# Tuning a minibinder against a RidA family protein

This site on a RidA family protein poses a mixed chemical problem. It consists mostly of loops, with acidic, basic and aromatic side chains sharing one surface. A binder, here an 88-residue minibinder, has to fit that surface while paying for the water it displaces from polar groups.

All structures and binding effects here are computational predictions, not experimental measurements.

Target sequence: MIDHIDPEPRYSDATVAHGFVFLGGQVPEDASADIQAQTRSVLAQIDALLERCGSDKAHILEATIYLADIATDYEGMNEVWDAWTAPGRAPARACIEAKLAHPGWKVEIKLTALQRS

Starting binder: PDYERAHELVARLERRLEGTGDAELVRIVRRARKNFEDAVAHAGTIYAEVSAFHGRKAMRALLRTAKEVSPELGELVARVWAEVEELV

A model of the two together, with the target as the first chain:
């Protein structure tokens, strides 16, 4: 049984199966904002979507962070990320550079989580 | 997809919701409008479809929030979303 969150023909915003939550890549609301504001937007969207899936940031298993320009934005993204993570519960993380699907996006984050017991 | 018409409909909804004084509704509808504006600006490229997706996502969030505020606002947003959904 797979639950599809906000499904469309090409993709769902999240899927849930057997207690595992898979989020689609989350991207900033404002493509013109600086890296800190873009990261805050992405993380706020992640918080809301995880809650809709019966999960939260303390139950994240792994996250992949995609930066359009890692040399420029790694430090600013981490400033926001480090303040946001659940103490003692930071996910397994990769951070890599990638060309993102919109020219103004500096960051995209995709992750998996467990539902709360 | 008729991104220009979708943007126009959402821009009119934004003006209507500004009159309510509800900051959360205004924040969400502005996000939807900006995404459809961006889809218009990128029409004919791969970026337009991604922007439209986020416009639709914002419209679904707006509908959920509007229903929590009142049945009347929920119905207003639902009518606009039904039109937008057919366009994009």
């Amino acid at each position: 049984m797979i639950d599809h969150i906000d499904p469309e023909p090409r993709y769902s915003d999240a899927t849930v199966a057997h207690g595992f939550v898979f989020l689609g890549g989350q991207v900033p609301e404002d493509a013109s904002a600086d890296i800190q504001a873009q990261t805050r937007s992405v993380l706020a969207q992640i918080d809301a979507l995880l809650e809709r899936c019966g999960s939260d940031k303390a139950h994240i298993l792994e996250a992949t962070i995609y930066l359009a320009d890692i040399a420029t934005d790694y430090e600013g993204m981490n400033e926001v990320w480090d303040a946001w993570t659940a103490p003692g519960r930071a996910p397994a993380r990769a951070c890599i550079e990638a060309k993102l699907a919109h020219p103004g996006w500096k960051v995209e984050i995709k992750l998996t989580a467990l539902q709360r017991s | 997809p008729d991104y220009e018409r979708a943007h126009e409909l959402v821009a009119r909804l934004e003006r209507r919701l500004e009159g309510t004084g509800d900051a959360e509704l205004v924040r969400i509808v502005r996000r939807a409008r900006k995404n459809f504006e961006d889809a218009v600006a990128h029409a004919g490229t791969i970026y337009a479809e991604v922007s439209a997706f986020h416009g639709r996502k914002a419209m679904r969030a707006l509908l959920r929030t509007a229903k929590e505020v009142s049945p009347e606002l929920g119905e207003l947003v639902a009518r606009v979303w039904a039109e937008v959904e057919e366009l994009v």

Each step makes a mutation in the working design, the best binder so far, and is judged against it.

## Step 1: K57N

In binder helix 3, K57 lies against target D13, forms a salt bridge with it, and hydrogen-bonds to target Q26 and Q45. How does K57N affect the thermodynamic favourability of binding?

Result: It is predicted to go down, so K57 stays. The asparagine cannot be placed reliably. Being short and neutral, it probably cannot replace lysine's charge pairing.

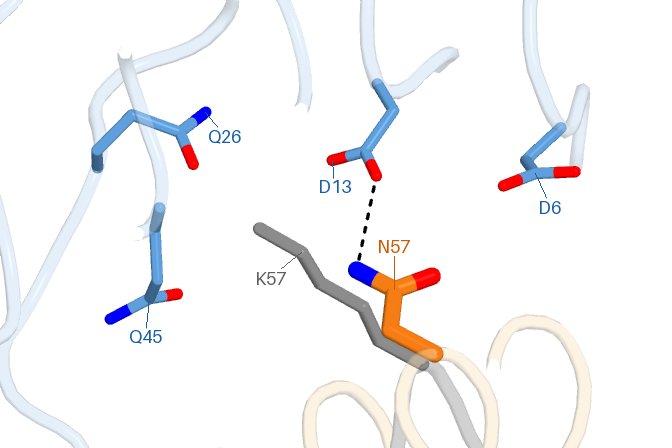
K57N with target D6, D13, Q26 and Q45; in close-ups the old side chain is gray, the new one orange and target residues blue. Here and below, any dashes link polar atoms that lie close in one sampled model; the description keeps to bonds found in a majority of the models.

## Step 2: R31V

R31, in binder helix 2, rests against target E29. Is the R31V variant worse at binding than the working design?

Result: No, it is predicted to be far better, and R31V joins the working design. Valine also rests against E29, so the contacts do not explain the gain. A compact side chain may make that contact while giving up less freedom of motion.

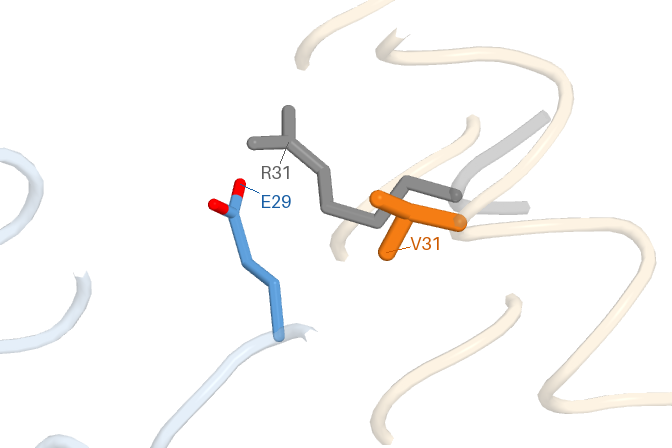
R31V with target E29.

## Step 3: R60H

R60, in binder helix 3, touches target D6 and forms salt bridges with target D6 and E8. For binding, is R60H an upgrade or a downgrade?

Result: A large predicted downgrade, so R60 stays. Histidine only grazes E8, and binder V50, K57 and R64 lose their contacts with target A101, Q26 and R52, respectively. Shorter and mostly uncharged, histidine seems unable to span the two acids.

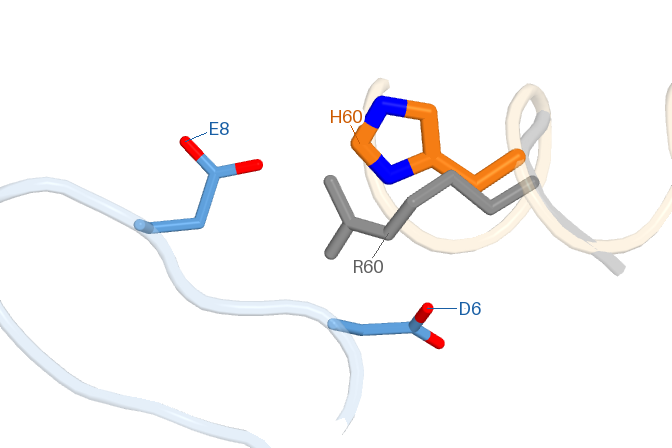
R60H with target D6 and E8.

## Step 4: E49K

E49, in binder helix 3, forms a salt bridge with target R10. Does the E49K variant bind better or worse than the working design?

Result: Worse; predicted binding drops, and E49 stays. Lysine finds no lasting partner, while binder V50 and R64 lose touch with target A101 and R52. The reversal probably turns attraction to R10 into repulsion.

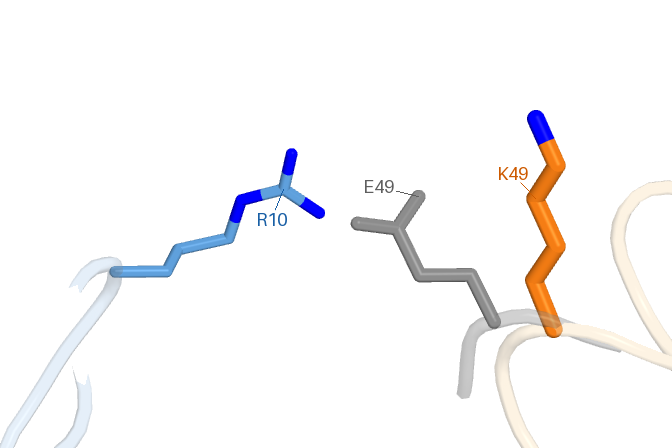
E49K with target R10.

## Step 5: E49V

The same binder glutamate, paired with target R10, now becomes nonpolar. What is the net effect of E49V on binding?

Result: A predicted net loss, so E49 stays. Valine makes no stable target contact, and binder K57 no longer presses against target D13. Losing the salt bridge may matter in this design, as may valine's weaker preference for helices.

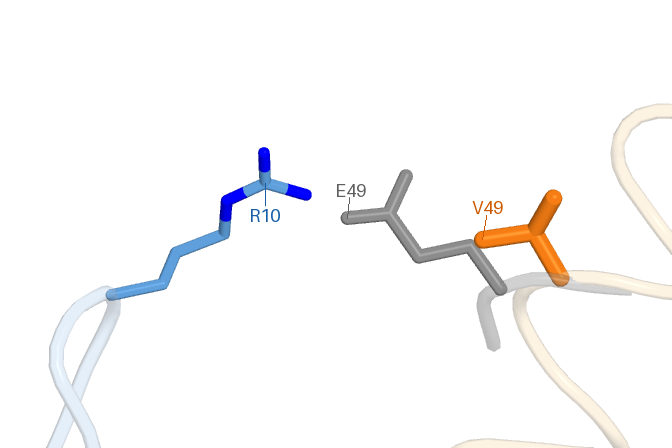
E49V with target R10.

## Step 6: R64V

R64, in binder helix 3, forms a salt bridge with target D6 and lies against target R52, despite their like charges. How does R64V affect the favourability of binding?

Result: It is predicted to fall sharply, so R64 stays. Valine has no persistent target contact, and binder K57 and R60 lose their packing against target D13 and D6. Arginine's reach and pairing with D6 apparently outweigh any repulsion from R52.

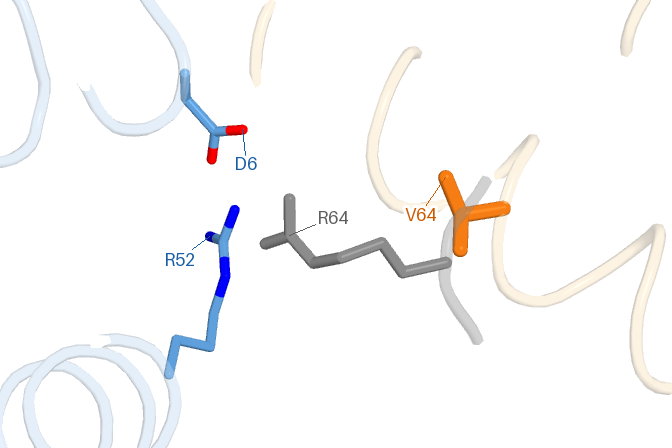
R64V with target D6 and R52.

## Step 7: N35K

N35, in binder helix 2, only brushes target E29. Is the N35K variant worse at binding than the working design?

Result: No, they are predicted to be comparable, and N35 stays. Lysine lies along E29 and hydrogen-bonds to the target backbone at P28 and E29. The cost of ordering and desolvating a long, charged side chain may cancel those gains.

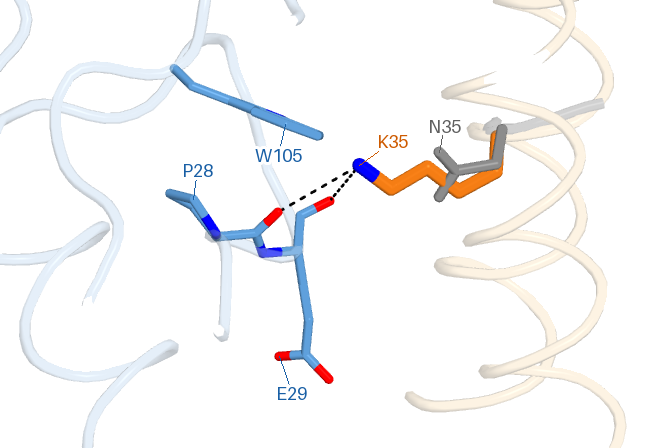
N35K with target P28, E29 and W105.

## Step 8: R27A

R27, in binder helix 2, forms a salt bridge with target E29. Is R27A an upgrade or a downgrade for binding?

Result: A predicted downgrade, so R27 stays. Alanine keeps no regular contact with the target, and binder V50 parts from target A101. The missing charge pair is the likeliest cause.

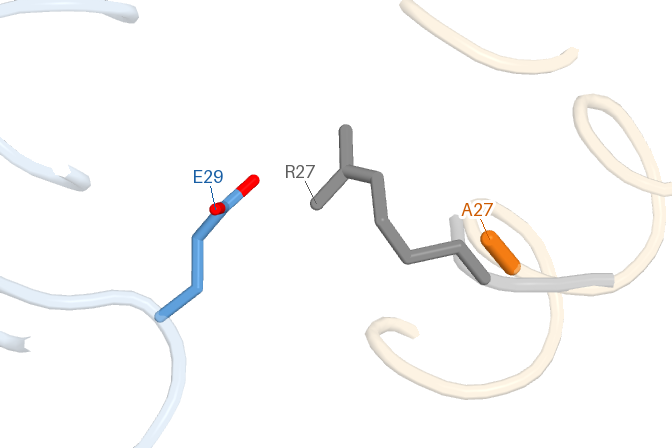
R27A with target E29.

## Step 9: Y47V

Y47, in binder helix 3, sits against target loop residues A101, H102 and P103. Does the Y47V variant bind better or worse than the working design?

Result: Better; predicted binding improves, and Y47V is carried forward. Valine keeps the contacts with H102 and P103 but gives up A101. The contacts alone do not explain the gain; perhaps this loop accommodates a small nonpolar group more easily than a bulky ring.

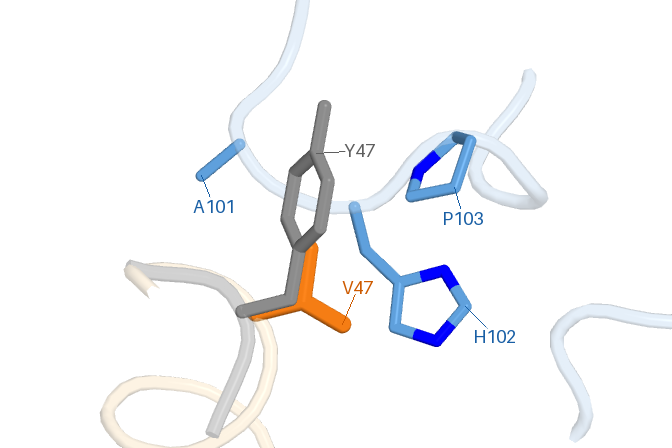
Y47V with target A101, H102 and P103.

## Step 10: V50A

V50, in binder helix 3, nestles against target A101 and W105. What is the net effect of V50A on binding?

Result: A net loss in predicted binding, so V50 stays. Alanine reaches only W105. Binder N35 gains a hydrogen bond to the backbone of target E29, and binder K57 gains one to target Q45, but in this design they apparently do not repay the lost nonpolar contact.

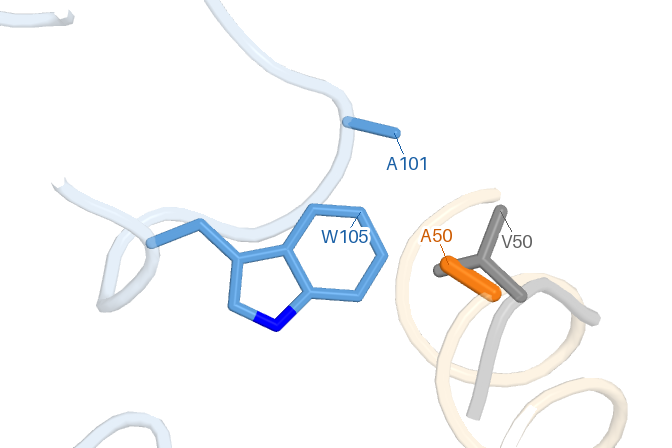
V50A with target A101 and W105.

## Step 11: V31Q

Binder V31, adopted in step 2, rests against target E29. How does V31Q affect the favourability of binding?

Result: It is predicted to go down, so V31 stays. Glutamine touches E29 too, so contacts again do not separate the variants. Both arginine and glutamine trail valine, suggesting that this position prefers a compact nonpolar side chain to a long polar one.

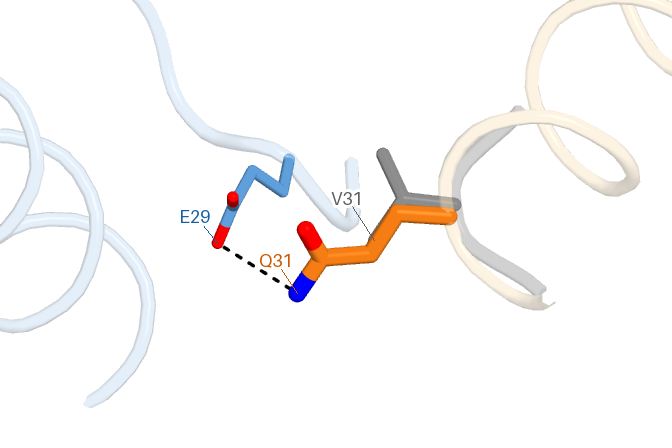
V31Q with target E29.

## Step 12: K57M

In the working design, binder K57 touches target D13, pairs with its charge, and hydrogen-bonds to target Q26. Is the K57M variant worse at binding?

Result: Yes, it is predicted to be far worse, and K57 stays. Methionine lies against target D6, E8 and D13 without offering these acids a countercharge. Since polar asparagine and long methionine both fall short, lysine's positive charge is probably what counts.

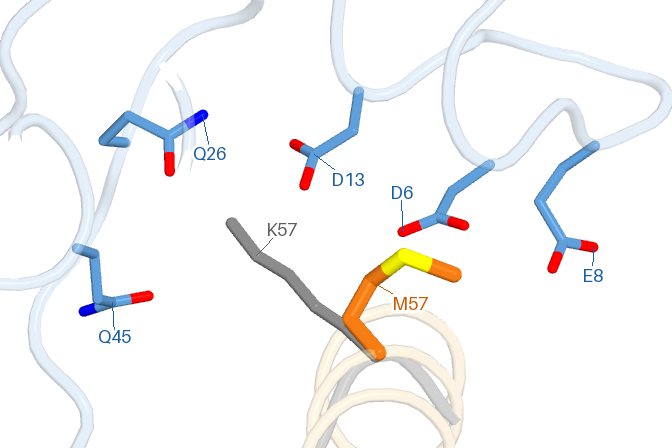
K57M with target D6, E8, D13, Q26 and Q45.

## Step 13: H54N

H54, in binder helix 3, leans on target V27 and W105. For binding, is H54N an upgrade or a downgrade?

Result: A predicted upgrade, and H54N enters the working design. Asparagine trades that packing for a hydrogen bond to the backbone of target P28. Binder N35 and K57 gain hydrogen bonds to the target's E29 backbone and Q45, while binder F53 and K57 lose packing against target E8 and D13. A small amide may suit this loop's backbone better than a ring does.

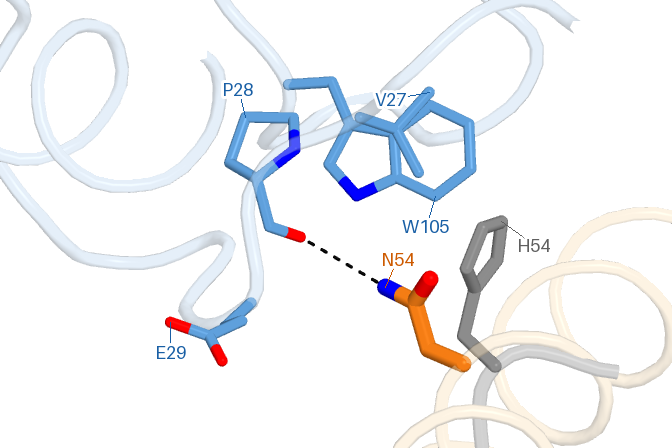
H54N with target V27, P28, E29 and W105.

## Step 14: V50A

Binder V50 still touches target A101 and W105, but now has N54 one helical turn away. Does the V50A variant bind better or worse than this working design?

Result: Neither; predicted binding is about the same, and V50 stays. This time alanine reaches both A101 and W105. Binder S51 also gains a hydrogen bond to target H102, and binder F53 meets target V27. The contrast with step 10 suggests that N54 lets the helix settle differently.

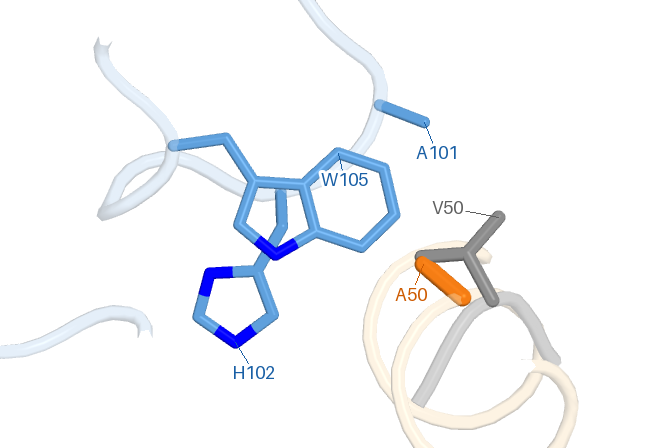
V50A with target A101, H102 and W105.

## Step 15: E49S

Binder E49 still forms its salt bridge with target R10. What is the net effect of E49S on binding?

Result: Essentially none is predicted, and E49 stays. Serine has no consistent target contact, so the salt bridge appears dispensable here. The losses in steps 4 and 5 may therefore reflect the particular side chains introduced, or the earlier working design.

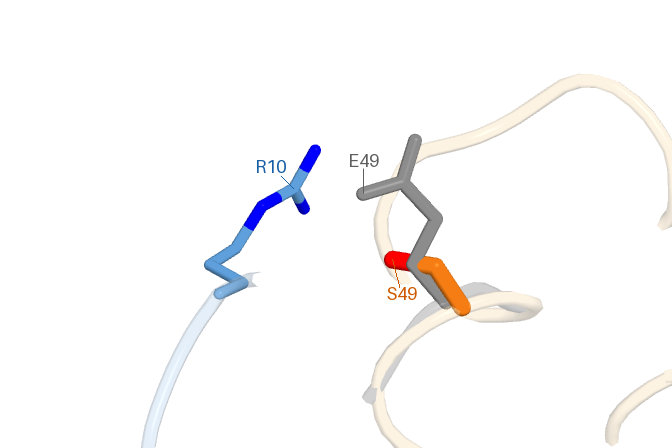
E49S with target R10.

## Step 16: F53Q

F53, in binder helix 3, rests on target Y11. Is the F53Q variant worse at binding than the working design?

Result: No, their predicted binding is comparable, and F53 stays. Glutamine still lies against Y11 and adds a hydrogen bond to it, which may compensate for the lost aromatic surface.

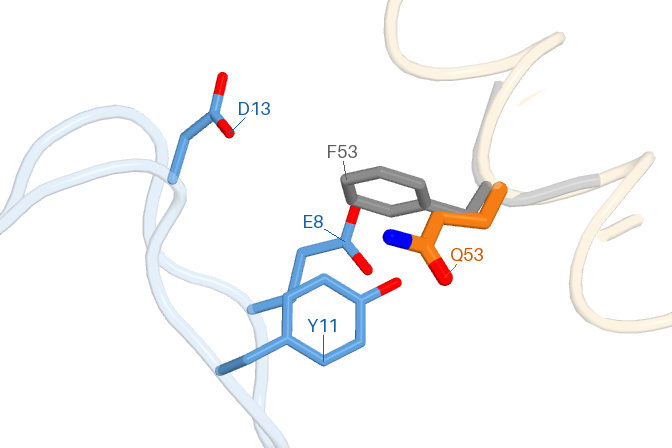
F53Q with target E8, Y11 and D13.

## What this target wants

The best design overall is R31V/Y47V/H54N. It is predicted to bind far better than the start, and its interface is modelled with confidence.

Final binder: PDYERAHELVARLERRLEGTGDAELVRIVRVARKNFEDAVAHAGTIVAEVSAFNGRKAMRALLRTAKEVSPELGELVARVWAEVEELV

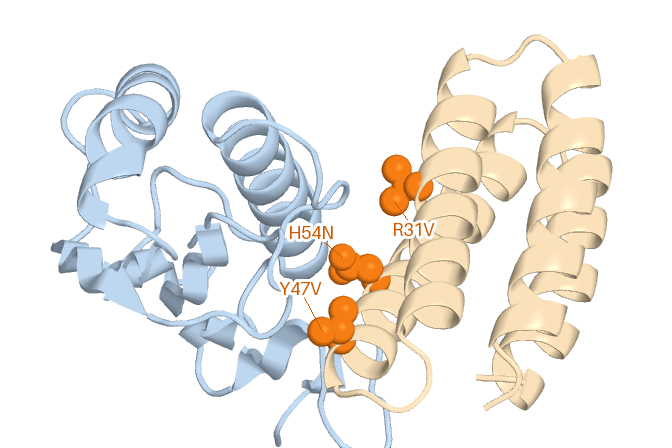
The whole final complex, with the target pale blue, the binder pale orange and side chains that differ from the start as orange spheres.

Above all, the predictions favour long, positive side chains facing the target's acids: binder K57 at target D13, R60 at D6 and E8, R64 at D6, and R27 at E29. Avoid neutral replacements here, since every one tried lowers predicted binding. Binder R56 (contacting target E8 and Y11) and binder D38 (contacting target H102) also belong to the interface, but their importance is untested.

Along the target loops, the predictions favour compact side chains: valine at binder position 31 against target E29, valine at 47 against target H102 and P103, and asparagine at 54 to bond with the target backbone. Long polar residues at 31 and the original rings at 47 and 54 fare worse.

Other binder positions allow more choice. Position 35 accepts asparagine or lysine, and 53 accepts phenylalanine or glutamine. Valine is the safer choice at 50, since alanine matches it only alongside N54. At 49, serine matches glutamate in the final design, whereas lysine and valine lower predicted binding in an earlier one.